# Tuning a helical minibinder against carbon monoxide dehydrogenase subunit G

The binder covered a mixed surface on carbon monoxide dehydrogenase subunit G: a greasy patch of alanines, leucines and a tryptophan, ringed by glutamates and lysines. Every structure and binding change here came from computer prediction, not from lab measurement.

Target sequence: MQMSDARDIKADRATVWAALLSPEVLKECVPGAQEVTGTPEDGFEATVVQKVGPVKATFKGMVKVSNIVEMQSLTLTGEGKGGAAGYAKGGANVRLEDSETGTRLSYDVEASVGGKLAQLGSRLVDGFAKKMADQFFARLEEVLEGPSEDDPEPEAEKKGWLKRLIS

Starting binder, 70 residues: SAEAEELGSVIDQLDEAFERVRENRYSEAAIEDALRIARNLLRDSESPRIRRIIEIAQSRLERFLARARQ

In silico complex, binder last:
């Protein structure tokens, strides 16, 4: 699976950059993430519970940050093992540019799987991987911006959002 | 660890600051008070991890302030 997209985020580049390097934010942005620890320098360790079609697995793995150009671009690469379900590998090239309303975040994502997950077929796996990438960046946008300005009660749902980052 | 204890304290103080903003209906004065707390926390922390969290909170407070001034 390969995909590319871009988002305008209403936060400056330094703030978006800080979020991408924060294991607390990464945990909030990855659906099913139970734990994300580590540092950008040492890499992150992650535990993620997911269901892909009929296959449910707990993935444990590592994410490495490389090709770092401060506040401009970075590469995330990772792989995880899901026991009997198989393995997953992925990566993202992320680029940040100033925009009129904050930051334009552009990304290229690739992902592949093996073992039982690969037996599900490329259509199902690619659809799931695209959904995961879309959800990651949507959640990142929400962490940085908060609920939409058009929400009826935009701030009521934010109680405890900081505590969720460390829970 | 000392970092984990500091992070917990920082999160508690920021959470209380956001609560006061909400309780005061996102008034400009309440938001500015929260920003002062965040600036003090940022100045006092040497942890890159903790500083990143404070910066994210500041960014959200600055957006609240911009809305309040519209």
């Amino acid at each position: 699976m390969q995909m590319s997209d871009a988002r305008d985020i209403k936060a400056d580049r330094a703030t978006v950059w800080a979020a991408l390097l924060s294991p607390e934010v990464l945990k909030e942005c990855v659906p099913g993430a139970q734990e994300v620890t580590g540092t950008p320098e040492d890499g992150f360790e992650a535990t993620v519970v997911q269901k892909v079609g009929p296959v449910k697995a707990t993935f444990k793995g590592m994410v490495k940050v490389s090709n770092i150009v401060e506040m401009q671009s970075l590469t995330l690469t990772g792989e995880g093992k899901g026991g009997a379900a198989g393995y997953a590998k992925g990566g993202a090239n992320v680029r940040l540019e100033d925009s009129e309303t904050g930051t334009r975040l552009s990304y290229d994502v690739e992902a592949s799987v093996g073992g039982k997950l690969a037996q599900l077929g490329s259509r199902l796996v690619d659809g799931f991987a695209k959904k995961m990438a879309d959800q990651f960046f949507a959640r990142l946008e929400e962490v940085l911006e908060g609920p939409s300005e058009d929400d009826p009660e935009p701030e009521a749902e934010k109680k405890g959002w900081l505590k969720r980052l460390i829970s | 660890s000392a970092e984990a204890e500091e992070l917990g304290s920082v999160i508690d103080q920021l959470d209380e600051a956001f609560e006061r903003v909400r309780e005061n209906r996102y008034s400009e004065a309440a938001i500015e008070d929260a920003l002062r707390i965040a600036r003090n926390l940022l100045r006092d922390s040497e942890s890159p991890r903790i500083r990143r969290i404070i910066e994210i909170a500041q960014s959200r407070l600055e957006r609240f302030l911009a809305r309040a001034r519209q």

The binder's first helix lay against target residues K159 to I166, while its third ran from target E24 past A18 and L144 to E149. Each mutant was built on, and compared with, the working design, meaning the best so far. Substitutions always refer to the binder.

## 1. D15E/R63K

As far as binding the target goes, D15E/R63K was predicted to be detrimental. In the first helix, D15 had rested against target K163. In the third, R63 had touched target K10 and E145 and formed a salt bridge with E149. Both substitutions preserved charge, yet the mutant could not be placed reliably, so side-chain shape may have mattered.

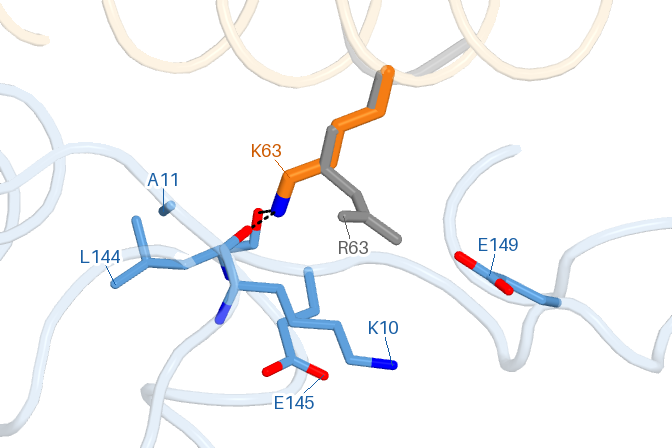
R63K near target K10, E145 and E149, with the old side chain gray, the new one orange and target residues blue. The close-ups each come from a single predicted structure, whose polar contacts are dashed; only those that persist from model to model count as bonds in the text.

## 2. R63E

Think of R63E as a large predicted downgrade to binding. No convincing complex emerged. Reversing the charge removed the partner of target E149 and probably brought repulsion from both that glutamate and E145.

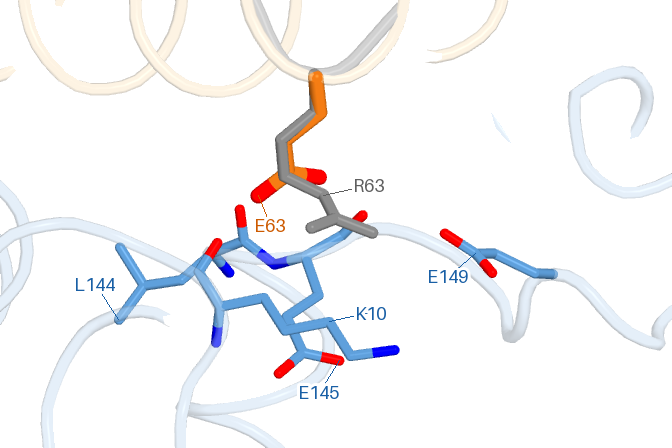
R63E overlaid on the earlier pose, near target K10, E145 and E149.

## 3. E19S/R49E

On a quick pass, E19S/R49E seemed to hurt predicted binding badly. Binder E19 had only grazed target K159, whereas R49, in the third helix, had a salt bridge with target E24. The mutant's position was uncertain. Facing one acid with another is the likelier cause, though it was not tested alone.

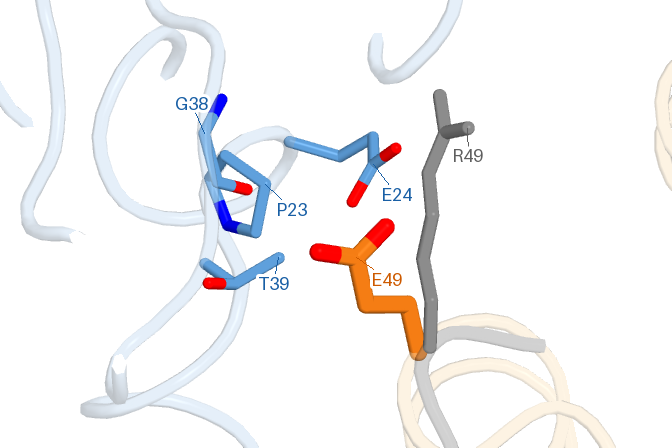
R49E overlaid on the earlier pose, near target P23 and E24.

## 4. R22I/R60A

The R22I/R60A form was predicted to grip the target much less tightly, with no dependable pose. Binder R22 had sat beside the like-charged target K159. R60 had lain against target W161 and hydrogen-bonded to the backbone of E142 and V143, near the end of a helix. Alanine cannot make those bonds, which may have outweighed any relief from removing R22.

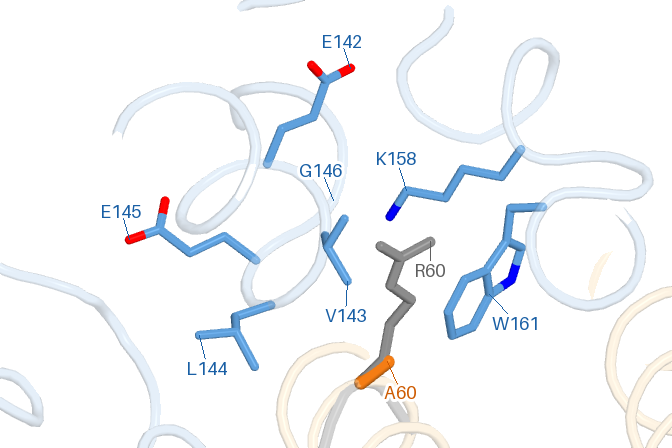
R60A overlaid on the earlier pose, near target E142, V143 and W161.

## 5. I56V/A57R

Predicted binding deteriorated sharply after I56V/A57R, and the binder found no settled position. Its I56 had nestled among target A19, L144 and W161, while A57 just brushed W161. Valine may have underfilled this hydrophobic site, or arginine may have crowded it.

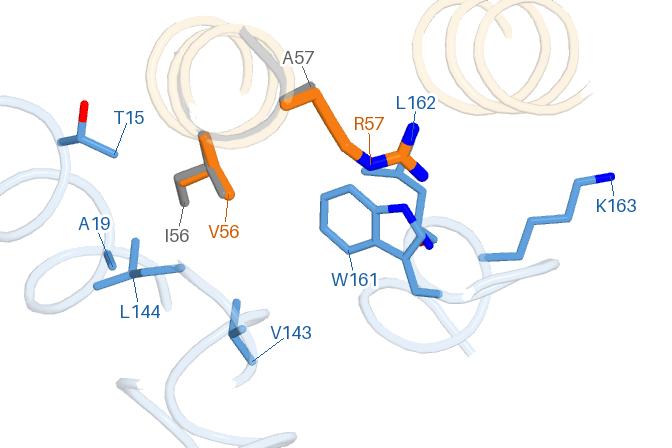
I56V/A57R overlaid on the earlier pose, near target A19, L144 and W161.

## 6. E55L

For predicted binding, E55L was highly beneficial, and it became the working design. Old and new side chains alike only skimmed target T15 and A18 from the third helix, although binder L14 gained contact with target L162. The contacts do not readily explain so large a gain. Leucine may suit this weakly polar edge better than a charge does.

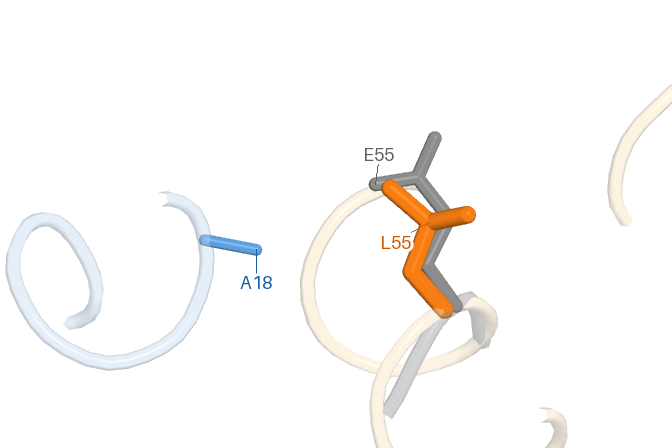
E55L beside target A18.

## 7. E5R/I50T

E5R/I50T counted as a predicted downgrade to binding. Neither position, in the first and third helices respectively, touched the target consistently before or after. Any cause was presumably indirect, such as threonine weakening the binder's helix.

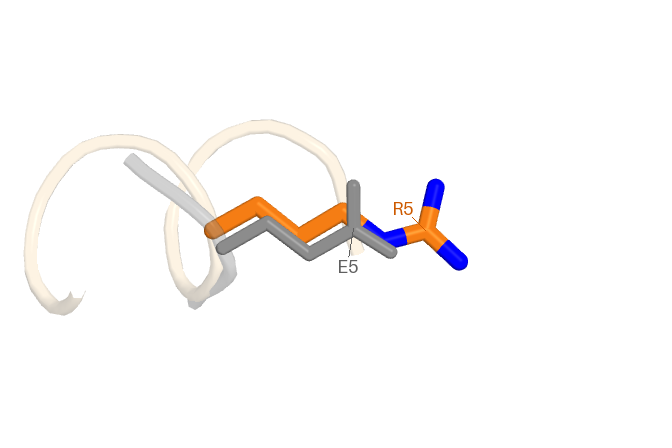
E5R, with no target residue close enough to draw.

## 8. D15S/E19S

At a glance, D15S/E19S seemed to hurt predicted binding severely, leaving no trustworthy pose. Binder D15 had contacted target K163, and E19 had lain near K159. Two serines stripped negative charge from the helix facing those lysines, plausibly weakening the attraction.

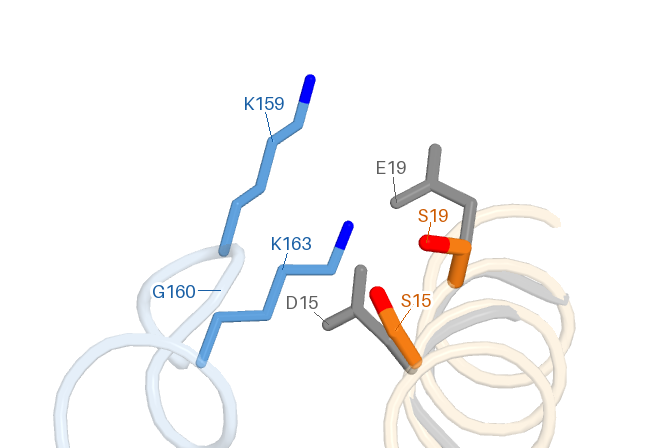
D15S/E19S overlaid on the earlier pose, near target K159 and K163.

## 9. R60M

The R60M form was expected to hold the target far less tightly, and its placement was unresolved. In the working design, R60 made its backbone hydrogen bonds, touched target W161 and also formed a salt bridge with target E157. Methionine offers length without charge or hydrogen-bond donors, so length alone apparently was not enough.

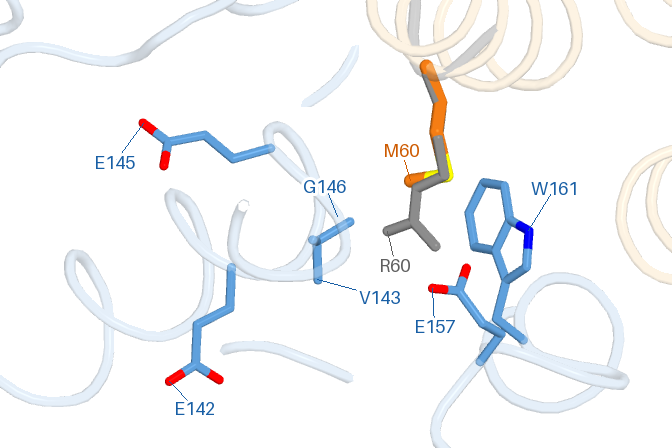
R60M near target E142, V143, E157 and W161.

## 10. R60L

Modelled binding deteriorated greatly after R60L. The binder shifted to a different pose, with leucine against target E24, V25, E28 and V143. The arginine's hydrogen bonds and salt bridge were gone, suggesting that they had helped fix the binder's orientation.

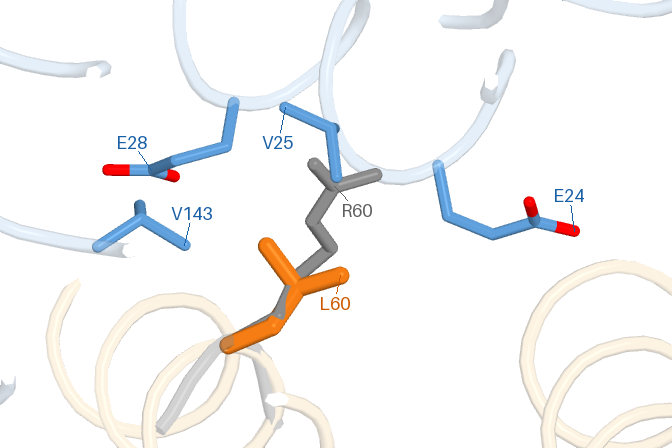
R60L near target E24, V25, E28 and V143, with the earlier binder overlaid on the new pose.

## 11. L14P

Where binding is concerned, L14P was predicted to be very detrimental. Binder L14 had leaned on target L162, and the mutant had no credible docked position. Proline lacks a backbone NH and probably disrupted the first helix, besides removing a hydrophobic contact.

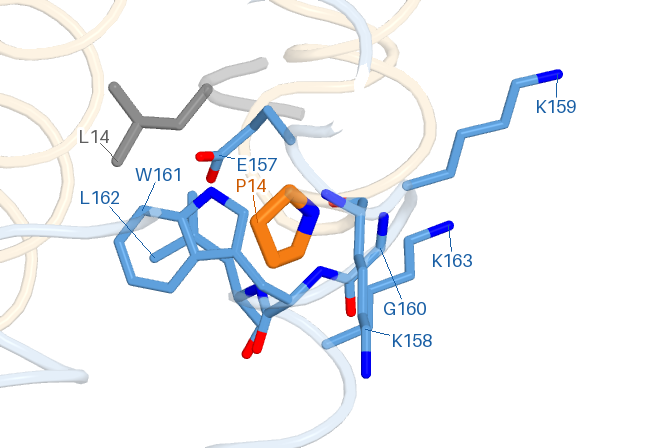
L14P overlaid on the earlier pose, near target W161, L162 and K163.

## 12. I56Q

Think of I56Q as a major downgrade to predicted binding. No reliable arrangement replaced the isoleucine's fit against target A19, L144 and W161. A polar amide would probably be costly to bury among such greasy neighbors.

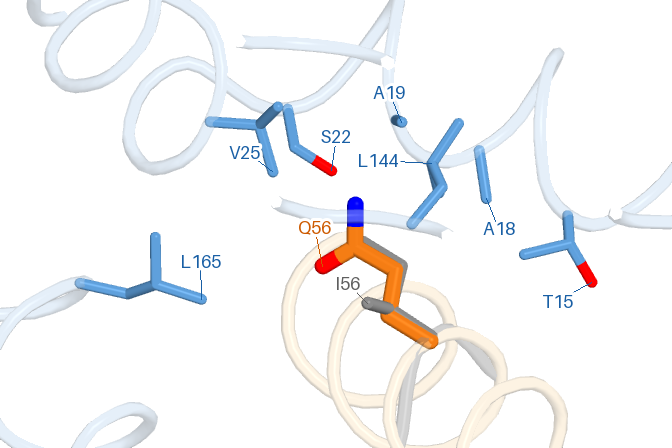
I56Q overlaid on the earlier pose, near target A18, A19 and L144.

## 13. I11V/Q58R

On a quick pass, I11V/Q58R seemed to help predicted binding, and both substitutions were carried forward. Like the isoleucine, binder V11 touched target L162, K163 and I166. Position 58, in the third helix, had no lasting contact in either form.

Elsewhere, binder D15 gained a salt bridge with target K163, L55 settled against target A18, and I53 traded target E24 for I166. Binder F18 lost target L162. This looked like a small reseating, which neither substitution can claim alone.

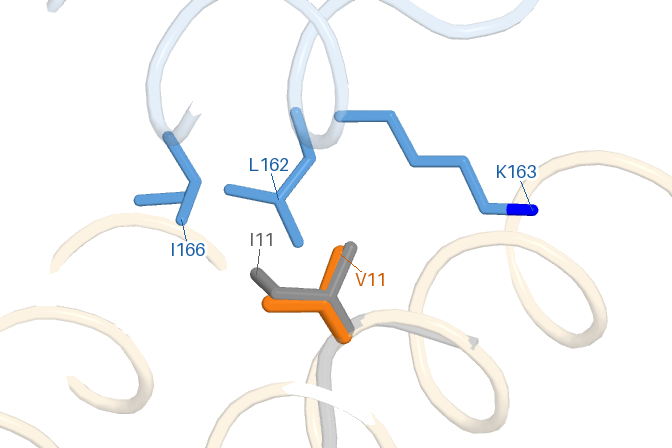
I11V near target L162, K163 and I166.

## 14. S59N/F64Y

The S59N/F64Y form was predicted to grip the target more tightly and became the working design. Binder S59 had simply touched target T15. Asparagine kept that contact, reached target A11 and hydrogen-bonded to the backbone of K10 and L144. Farther along the third helix, Y64 retained phenylalanine's contact with target E157 and added a hydrogen bond to it.

Binder R67 also gained a bond to the backbone of target P147, and binder E62 was no longer close to the like-charged target D12. Both new side chains plausibly helped by satisfying nearby polar groups, but their shares are unknown.

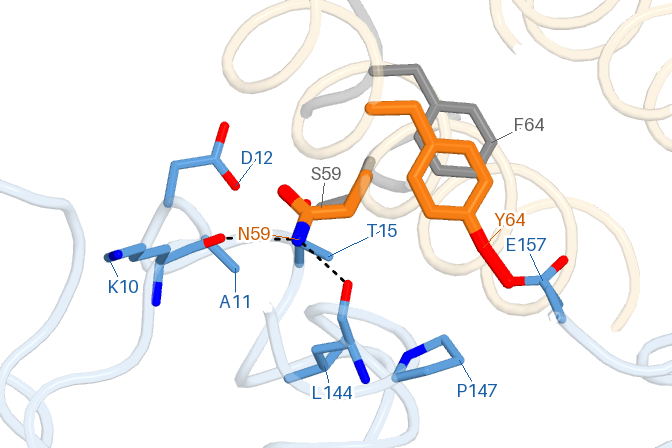
S59N/F64Y near target K10, T15, L144 and E157.

## 15. E5R/L55Q

Computed binding fell steeply after E5R/L55Q. Binder position 5 still had no consistent contact. L55 had been lightly touching target A14, T15 and A18, and glutamine rested against A18. Despite new contacts from binder R22 and Y26, the result fit a preference for leucine over polar residues at 55. However, E5R had appeared in another losing mutant and could share the blame.

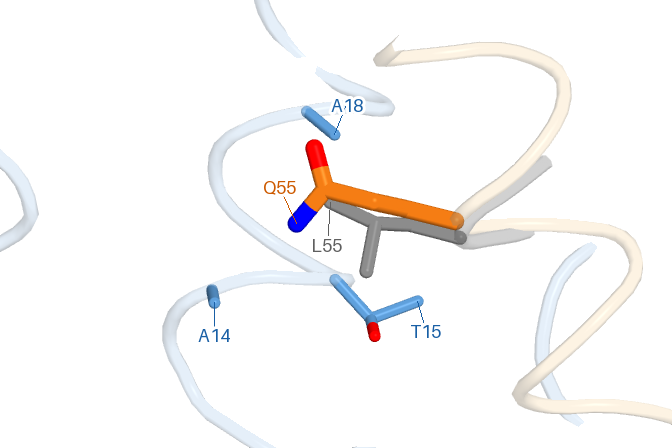
L55Q near target A14, T15 and A18.

## 16. R60S/Q70M

As far as predicted binding goes, R60S/Q70M was strongly detrimental. Serine still touched target W161 but lost arginine's backbone bonds and its salt bridge with target E157. At the binder's tip, methionine gave up Q70's faint contact with target E149.

Binder I56 also left target L144, and Y64 and R67 each lost a hydrogen bond, with only scattered contacts gained. The earlier single substitutions make R60S the main suspect.

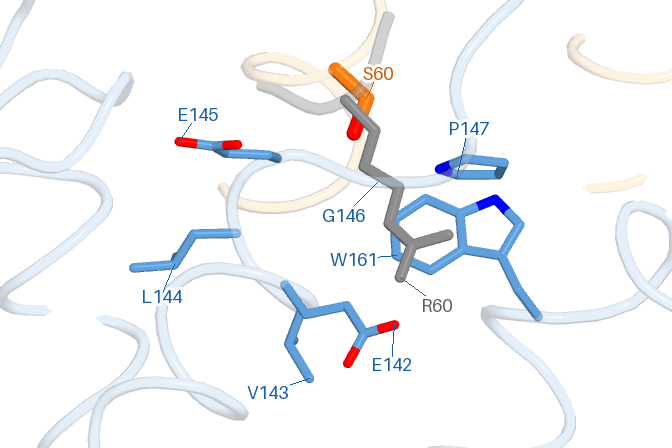
R60S near target E142, V143 and W161.

## 17. R63K

R63K amounted to a large predicted downgrade to binding. Lysine kept arginine's contacts with target K10 and E145, and even hydrogen-bonded to the backbone of K10. But binder N59 lost its own bond to that backbone, V11 left target L162, and I56 left target L144. Positive charge alone apparently could not replace arginine's broad, flat tip.

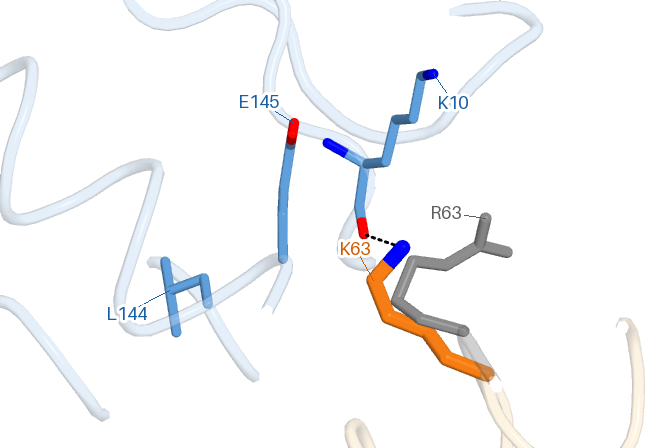
R63K near target K10, L144 and E145.

## The final design

The best design was mutant 14, carrying I11V/E55L/Q58R/S59N/F64Y. Its predicted binding was far better than the starting binder's, and its interface was modelled with confidence.

Final binder: SAEAEELGSVVDQLDEAFERVRENRYSEAAIEDALRIARNLLRDSESPRIRRIILIARNRLERYLARARQ

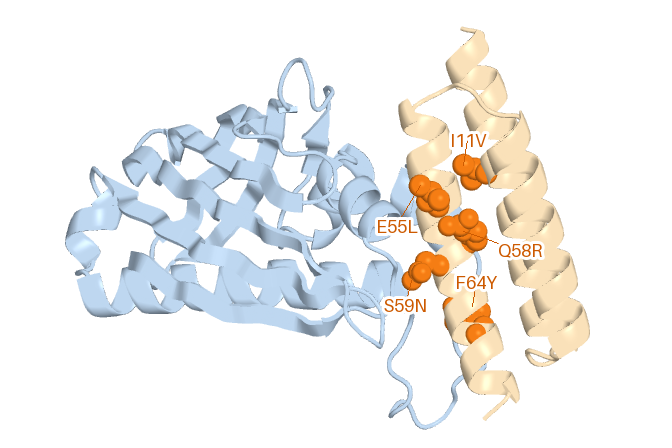
The final complex, with the target pale blue, the binder pale orange and side chains changed from the start as orange spheres.

## What this target wants

The predictions favored a hydrophobic center. Binder I56 sat against target A19 and L144, with leucine favored beside it at 55. L7, V11, L14, F18 and I53 covered target W161, L162 and I166.

Around that center, they favored specific polar side chains. Binder R60 bonded to the backbone of target E142 and V143 and paired with E157, and no replacement matched it. Arginine also beat lysine and glutamate at 63. N59 and Y64, favored as a pair, added hydrogen bonds. Binder D12 and D15 paired with target K163, and binder R49 with target E24.

The predictions argued against replacing R60 or R63, making position 56 polar, and putting proline in the first helix. With less certainty, because those substitutions came in pairs, they also discouraged placing an acid opposite target E24 or removing the acids that face target K159 and K163.